Engineering a nanobody against a Clostridiaceae thioesterase

The target is a thioesterase family protein from Clostridiaceae, and the binder is a nanobody. Every structure here is predicted, and every effect comes from comparing modelled interfaces, with nothing measured in the laboratory.

Target sequence: MELGMEHTSQFIVEEHHSAEFLGSGDLEVLATPALIAFLEKTCKDSIRPAMEKELTSVGIHIELDHLKASLIGAQIRCTSEVVAQEGKLIRFTVKAESNGSLIAQGKHTRAIVDRERFLAGLNK

Starting design: DVQLVESGGGLVQPGGSLRLSCAYSGSIDDDWDMDWYRQAPGKERELVAGIGRSVKTGADSTNYADSVKGRFTISRDSAKNTVYLQMNSLKPEDTAVYYCNADKMRGYRFDMYWGQGTQVTVSS

Predicted complex (target, then binder):
Amino acid sequence: MELGMEHTSQFIVEEHHSAEFLGSGDLEVLATPALIAFLEKTCKDSIRPAMEKELTSVGIHIELDHLKASLIGAQIRCTSEVVAQEGKLIRFTVKAESNGSLIAQGKHTRAIVDRERFLAGLNK
Amino acid sequence: DVQLVESGGGLVQPGGSLRLSCAYSGSIDDDWDMDWYRQAPGKERELVAGIGRSVKTGADSTNYADSVKGRFTISRDSAKNTVYLQMNSLKPEDTAVYYCNADKMRGYRFDMYWGQGTQVTVSS
């Protein structure tokens, strides 16, 4: 992976992304865990093209400041940036924006693993 | 208590051969991935070759960067706790510090260690 590499994805907030639907809160607003899922997908997709088929990446750390609420129907723009690569570890900064405003920011770490070996290790 | 010690680097003419060794100690065994990385001046550290146990066969599986396929061979001697990189048909582009790396994913705990590196110089 190349340091400074960015990737951007767009998401629409749907009812099943809401805190009320997921049970993570009481309101019909974008749930923090759903926003985390958007950001993780953005990171995963950013490095997928550079990996061989037998490899994948797994998320091992996430930290996020959720700064503003988003209603159902909001368009969320998620951006990842690769800020370090340490062997099989890839470190990202992430941010989310809606209507030109920053709504979340944080950090994410993924480990590159062999898909079959990772799954086999879970049975040990 | 984990140590990785590389050896076998040196100066060699284009078309020549070298064998690098990485001796490992501590808790490292055949369930760990062992990899060779290299870093040329002014460039990022890049994967050269890796060896790890195949879940299908129980034997070692290897992978190579495209730039070294057919010229380099990674192998592991478990009785000697050593991983080798046989480098044939060396080119000036192969000039770099070569690093041994060991890693293992236990659940979501990622353990990773680096050796000190050994210099390989391919020059007339």

Residues are numbered sequentially along each chain, without an antibody numbering scheme. The starting design sits across several target strands, a loop containing G87 and K88, and a helix near the C-terminus. Binder D33, D35 and D103 form salt bridges with target K88, and D33 also pairs with R117. CDR2 lies along the helix, where binder K56 pairs with target E116. In CDR3, M105, Y108 and F110 cover a largely nonpolar patch that includes target I60, L89, A111 and F118. From the framework, Y37 and W114 rest on target G87, and E44 on target L3.

Each step mutates the working design, the best one found up to that point, and is compared with it.

1. The first step is D31Q+D33S+D103N+G107A. Binder D33 pairs with target K88 and R117, and D103 with K88, while D31 and G107 only graze target K124 and F118, respectively. Predicted affinity falls sharply, and the model cannot place the variant with confidence. Removing so much negative charge opposite basic residues is a plausible cause, but no single mutation can be blamed. The starting design is kept.

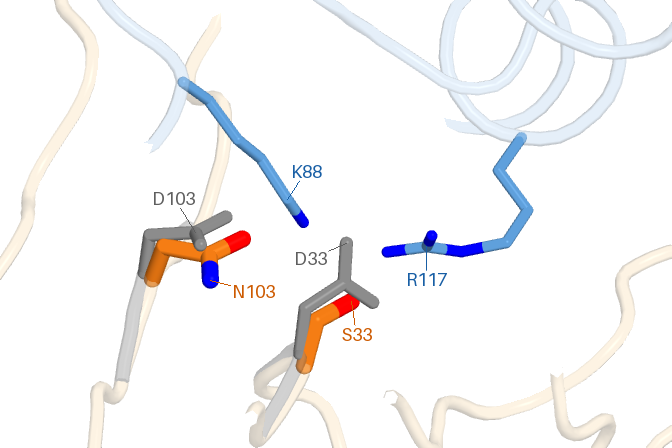
D33S and D103N, laid onto the earlier design's pose near target K88 and R117, with old side chains gray, new ones orange and target residues blue. The close-ups each come from a single predicted structure, whose polar contacts are dashed; the text goes by what most predictions agree on, which may be fewer bonds.

2. Next comes D31R+V55P+G107I+Y108V. Binder V55 lies against target E116, R117 and A120, and Y108 covers G59, I60 and F118; D31 and G107 are marginal contacts. The set is predicted to be very damaging and is discarded. No reliable pose emerges. Introducing proline and replacing glycine both restrict the backbone, so altered loop shapes may contribute, as may the loss of the tyrosine ring.

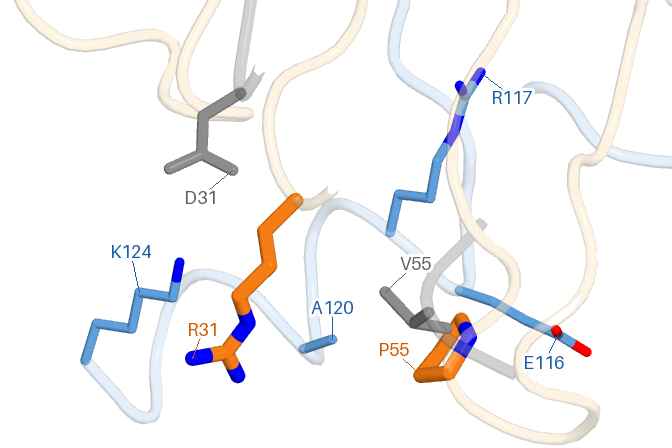
V55P and D31R, with target E116, R117, A120 and K124.

3. D103S changes a CDR3 aspartate that both leans on target K88 and forms a salt bridge with it. The variant is superior by the score and becomes the working design. Serine makes only faint contact with the lysine. Because binder D33 and D35 already pair with K88, another carboxylate may add little while being costly to strip of water. A salt bridge is not always worth keeping.

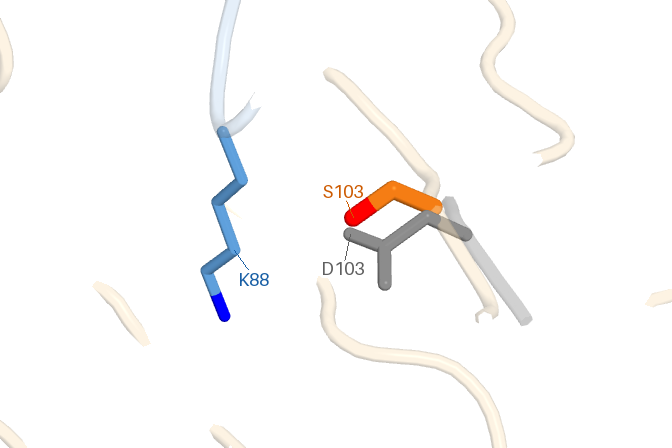
D103S beside target K88.

4. In G52K+R53W+K56R+S103P, most of the changes fall in CDR2. Binder G52 skims target R117, R53 is linked to R117 by a backbone hydrogen bond, K56 rests against E116, and S103 skims K88. The combination is predicted to diminish binding greatly and is dropped. With no dependable pose, the cause is uncertain, though a lysine near R117 could be repelled and proline could distort CDR3.

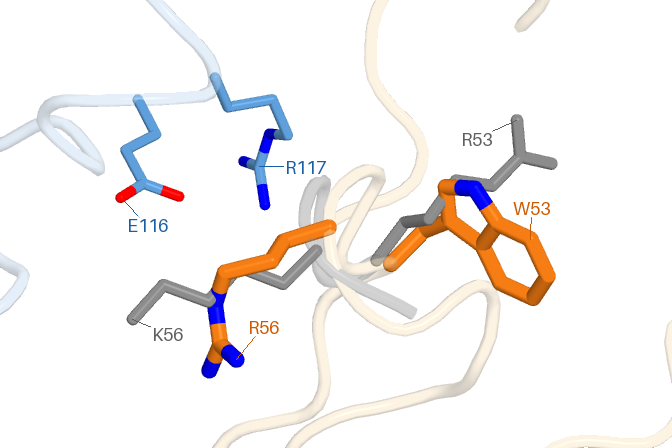
K56R and R53W, laid onto the earlier design's pose, with target E116 and R117.

5. D31K+D33Q+K56Y+F110D alters charge at every mutated site. Binder D31 brushes target R117 and K124, D33 pairs with K88 and R117, K56 contacts E116, and F110 nestles against K88, L89 and A111. This variant is far inferior by the score, so the working design stands. Its placement is unresolved. Likely liabilities include a lysine facing basic residues, the missing D33 charge and a carboxylate on a nonpolar patch.

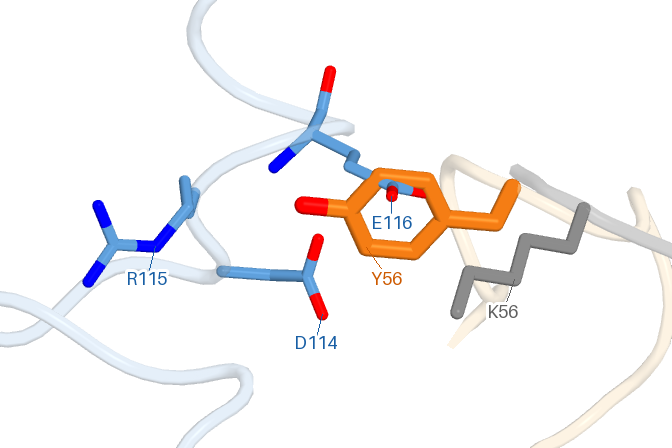
K56Y, laid onto the earlier design's pose, with target D114, R115 and E116.

6. V55G removes a CDR2 side chain that touches target R117 and A120. The mutation is predicted to be harmless, but it offers no gain and is not adopted. Position 55 now has a backbone hydrogen bond with target D114, and binder K56 gains one with E116, while Y108 loses contact with target G59. The new bonds may offset the lost packing, or the valine may simply contribute little.

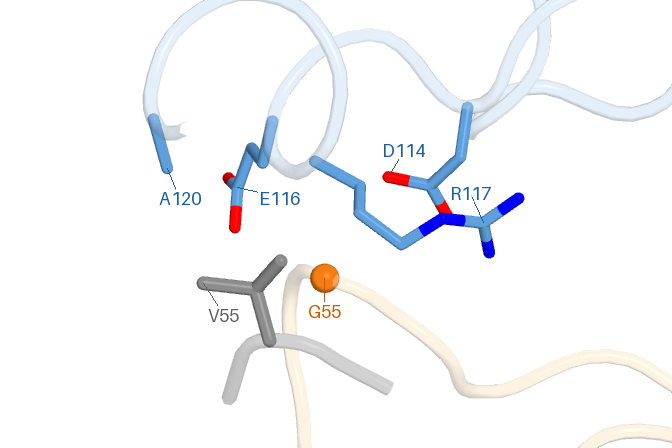
V55G, with target D114, E116, R117 and A120.

7. Y108L replaces the CDR3 tyrosine that spans target G59, I60 and F118. Predicted affinity is essentially unchanged, and tyrosine stays. Leucine keeps the contacts with I60 and F118 but gives up G59. This suggests that a sizeable hydrophobic side chain is sufficient here, with neither the ring nor its hydroxyl essential.

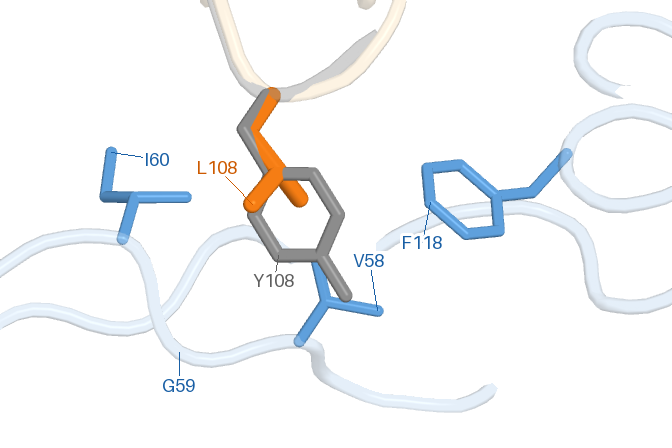
Y108L, with target V58, G59, I60 and F118.

8. D35E+R106T lengthens an acid paired with target K88 and replaces a CDR3 arginine that has no stable contact with the target. Together they are predicted to boost binding, and both enter the working design. Binder E35 lies against K88 without the salt bridge, and T106 also lacks a stable contact. Binder Y108 shifts from target G59 to V58, and W114 gains contact with target E86. The benefit may come from this repacking or from less positive charge approaching a basic site; the two mutations cannot be separated.

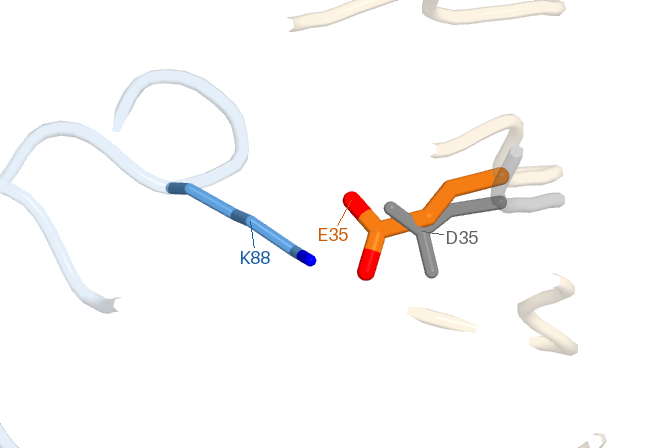
D35E beside target K88.

9. The next variant is R53P+V55T+G107E+F110M. Binder R53 has its backbone hydrogen bond with target R117, V55 touches that same arginine, G107 grazes F118, and F110 contacts K88, L89 and A111. The set is predicted to be harmful and is not retained. P53 and T55 both rest on R117, E107 reaches target L122, and M110 keeps only L89. Elsewhere, binder E35 forms a salt bridge with K88, M105 reaches A111 and M112 reaches G87, but K56 loses its salt bridge with E116. That loss, the missing backbone bond and the reduced coverage at position 110 may together outweigh the gains.

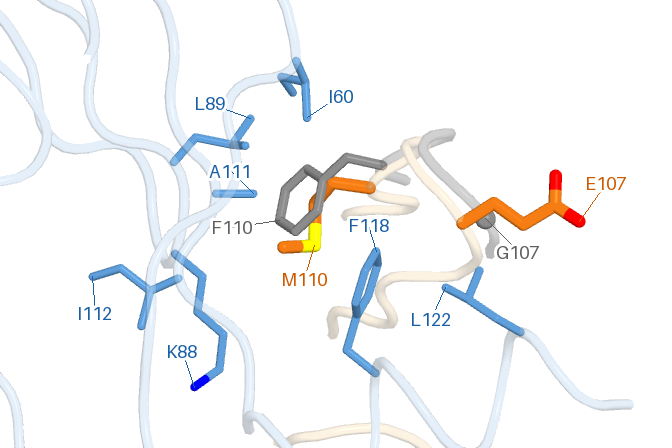
F110M and G107E, with target residues including K88, L89, A111, F118 and L122.

10. F110W enlarges the ring that sits against target K88, L89 and A111. Predicted affinity drops steeply, and phenylalanine is kept. Tryptophan preserves those contacts and adds target I60, while binder M112 loses L89. The contacts alone do not explain so large a fall. One possibility is that the bulkier ring fits only by straining its surroundings.

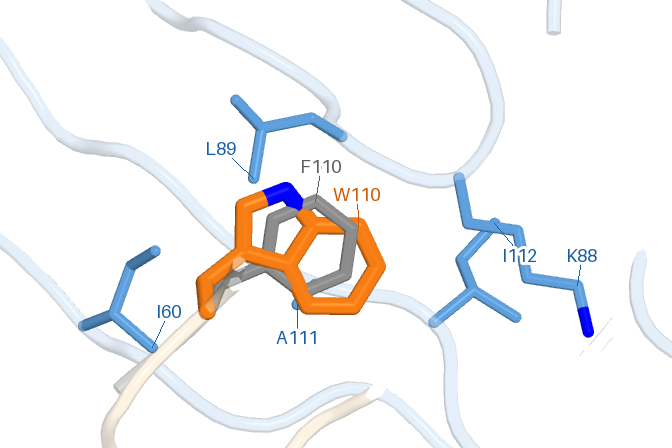
F110W, with target I60, K88, L89, A111 and I112.

11. D33S+G107D removes an acid from CDR1 and introduces one in CDR3. Binder D33 lies against target K88 and pairs with both K88 and R117, whereas G107 is just within reach of F118. The pair is predicted to be severely damaging and is set aside. The model finds no convincing arrangement for the complex. An acid near a phenylalanine is unlikely to replace the lost salt bridges, and it may carry a cost of its own.

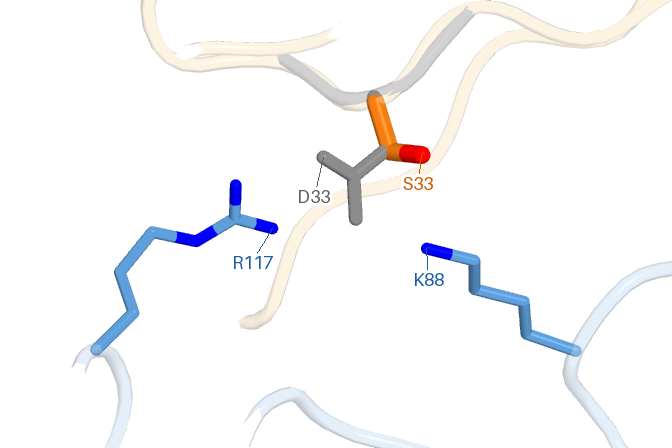
D33S, laid onto the earlier design's pose, with target K88 and R117.

12. E35D+G52Y+S54D+M112Q touches all three CDRs. Binder E35 rests on target K88, G52 brushes R117, S54 has no lasting contact, and M112 lies against E86 and L89. The combination is predicted to be advantageous and becomes the working design. D35 restores the salt bridge with K88, Y52 lies against R117, and Q112 hydrogen-bonds to the backbone of E86; D54 makes no steady contact. Binder M105 trades target V113 for A111, and the packing of D33 on K88 and of V55 on R117 is lost. A tyrosine ring is a good partner for arginine, and a glutamine amide suits exposed backbone, so either could help, though neither is tested alone. With position 35 back to aspartate, only R106T survives from step 8.

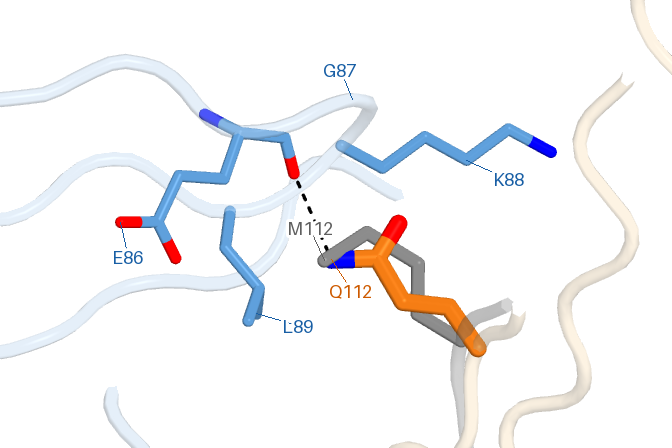
M112Q, with target E86, G87, K88 and L89.

13. M105V shortens a CDR3 side chain that contacts target A111 and F118. The change is predicted to be strongly harmful, so methionine remains. Valine still touches F118 but exchanges A111 for V113, and binder Y108 loses target V58. A short, branched side chain probably cannot fill the space that flexible methionine occupies, and it may also unsettle the loop.

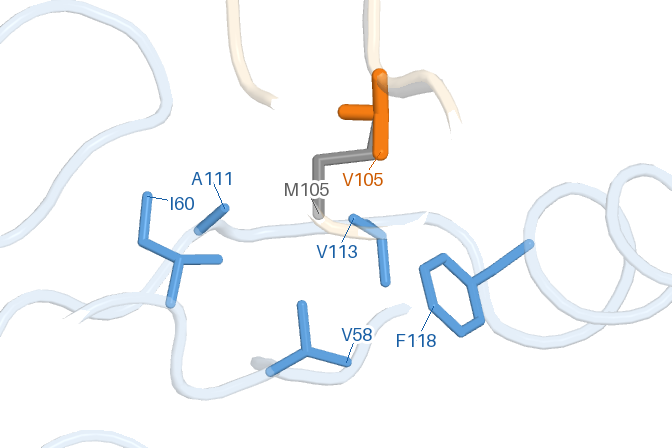
M105V, with target V58, I60, A111, V113 and F118.

14. V55Y puts a large ring where valine now only skims target A120. It is predicted to be tolerated, with no real improvement, and is not carried forward. Tyrosine lies against A120, and binder E44 gains a hydrogen bond to the backbone of target L3. Since glycine was also neutral in step 6, position 55 appears to be a permissive edge of the interface.

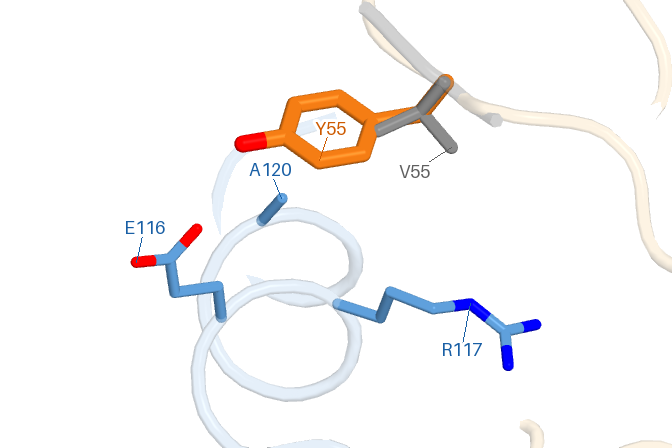
V55Y, with target E116, R117 and A120.

15. D33Q substitutes a neutral amide for the acid that bridges target K88 and R117. Predicted affinity falls, and aspartate is retained. Glutamine hydrogen-bonds to R117, but both salt bridges are gone. Binder D31 gains a backbone hydrogen bond with R117, V55 regains R117 and M105 regains V113, without making up the difference. This single mutation suggests that the charge matters, consistent with steps 1, 5 and 11, where D33 was replaced alongside other residues.

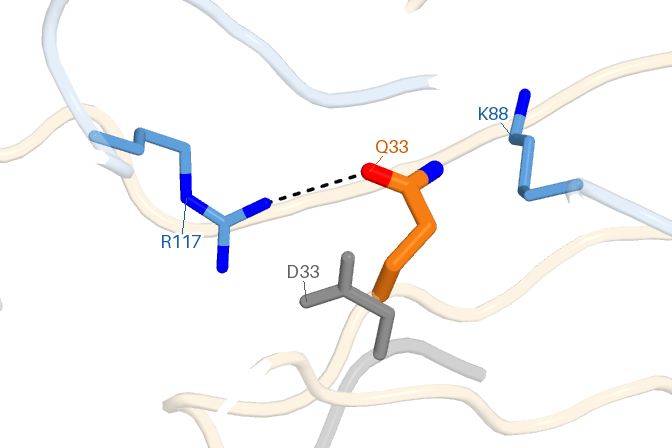
D33Q, with target K88 and R117.

16. Y52R+G107D replaces the tyrosine lying against target R117 and the glycine grazing F118. The variant is inferior by the score and is not kept. R52 forms salt bridges with target E54 and D114 in place of the R117 contact, while D107 only brushes F118 and L122. Binder V55 gains R117 and M105 gains V113, but Y108 loses V58. The new ion pairs may not compensate for the lost ring packing, or aspartate may be a poor fit at position 107.

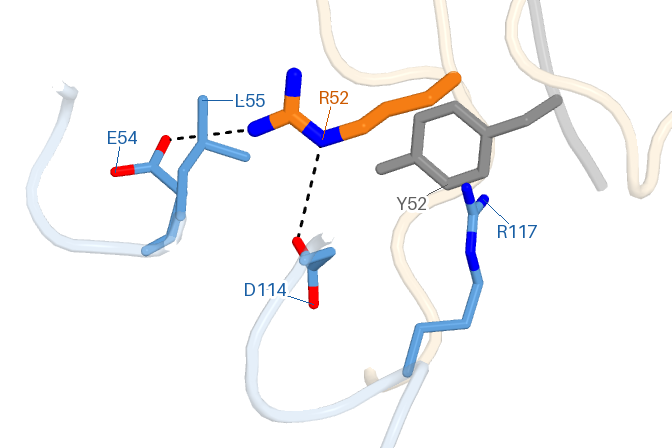
Y52R, with target E54, L55, D114 and R117.

The best design overall is the one from step 12. It carries G52Y+S54D+D103S+R106T+M112Q relative to the start, is far superior to it by the score, and has a confidently predicted interface.

Final design: DVQLVESGGGLVQPGGSLRLSCAYSGSIDDDWDMDWYRQAPGKERELVAGIYRDVKTGADSTNYADSVKGRFTISRDSAKNTVYLQMNSLKPEDTAVYYCNASKMTGYRFDQYWGQGTQVTVSS

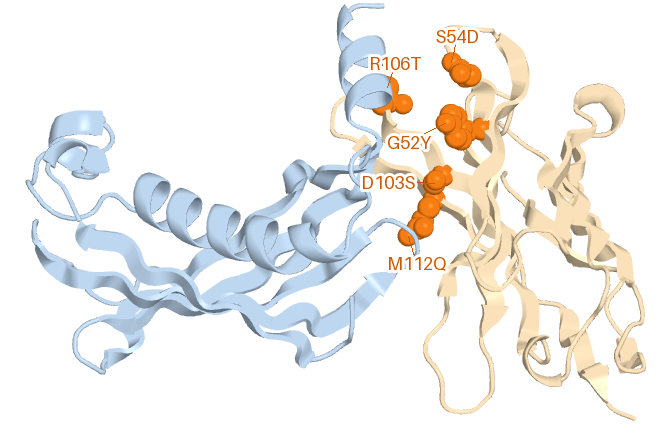
The final complex, with the target pale blue, the binder pale orange and the side chains that differ from the start shown as orange spheres.

The predictions favor a binder that meets this target's basic residues with well-placed acids and covers its nonpolar patch with side chains of the right size. Aspartate at binder position 33 bridges target K88 and R117, supported by D35 at K88, while position 103 does better as serine than as another aspartate. In CDR3, the predictions favor methionine at 105 against target A111 and F118, phenylalanine at 110 against K88 and L89, and tyrosine or leucine at 108 against F118.

Around this core, the best design has Y52 on target R117, K56 paired with E116, Q112 bonded to the backbone of E86, and framework Y37 and W114 on G87, although their individual contributions are not established. Position 55 accepts both small and large residues. The changes the predictions most clearly argue against are neutralizing D33, shortening M105 to valine and enlarging F110 to tryptophan. Every variant that replaces G107 also fares worse, but always alongside other mutations, so keeping that glycine is only a precaution.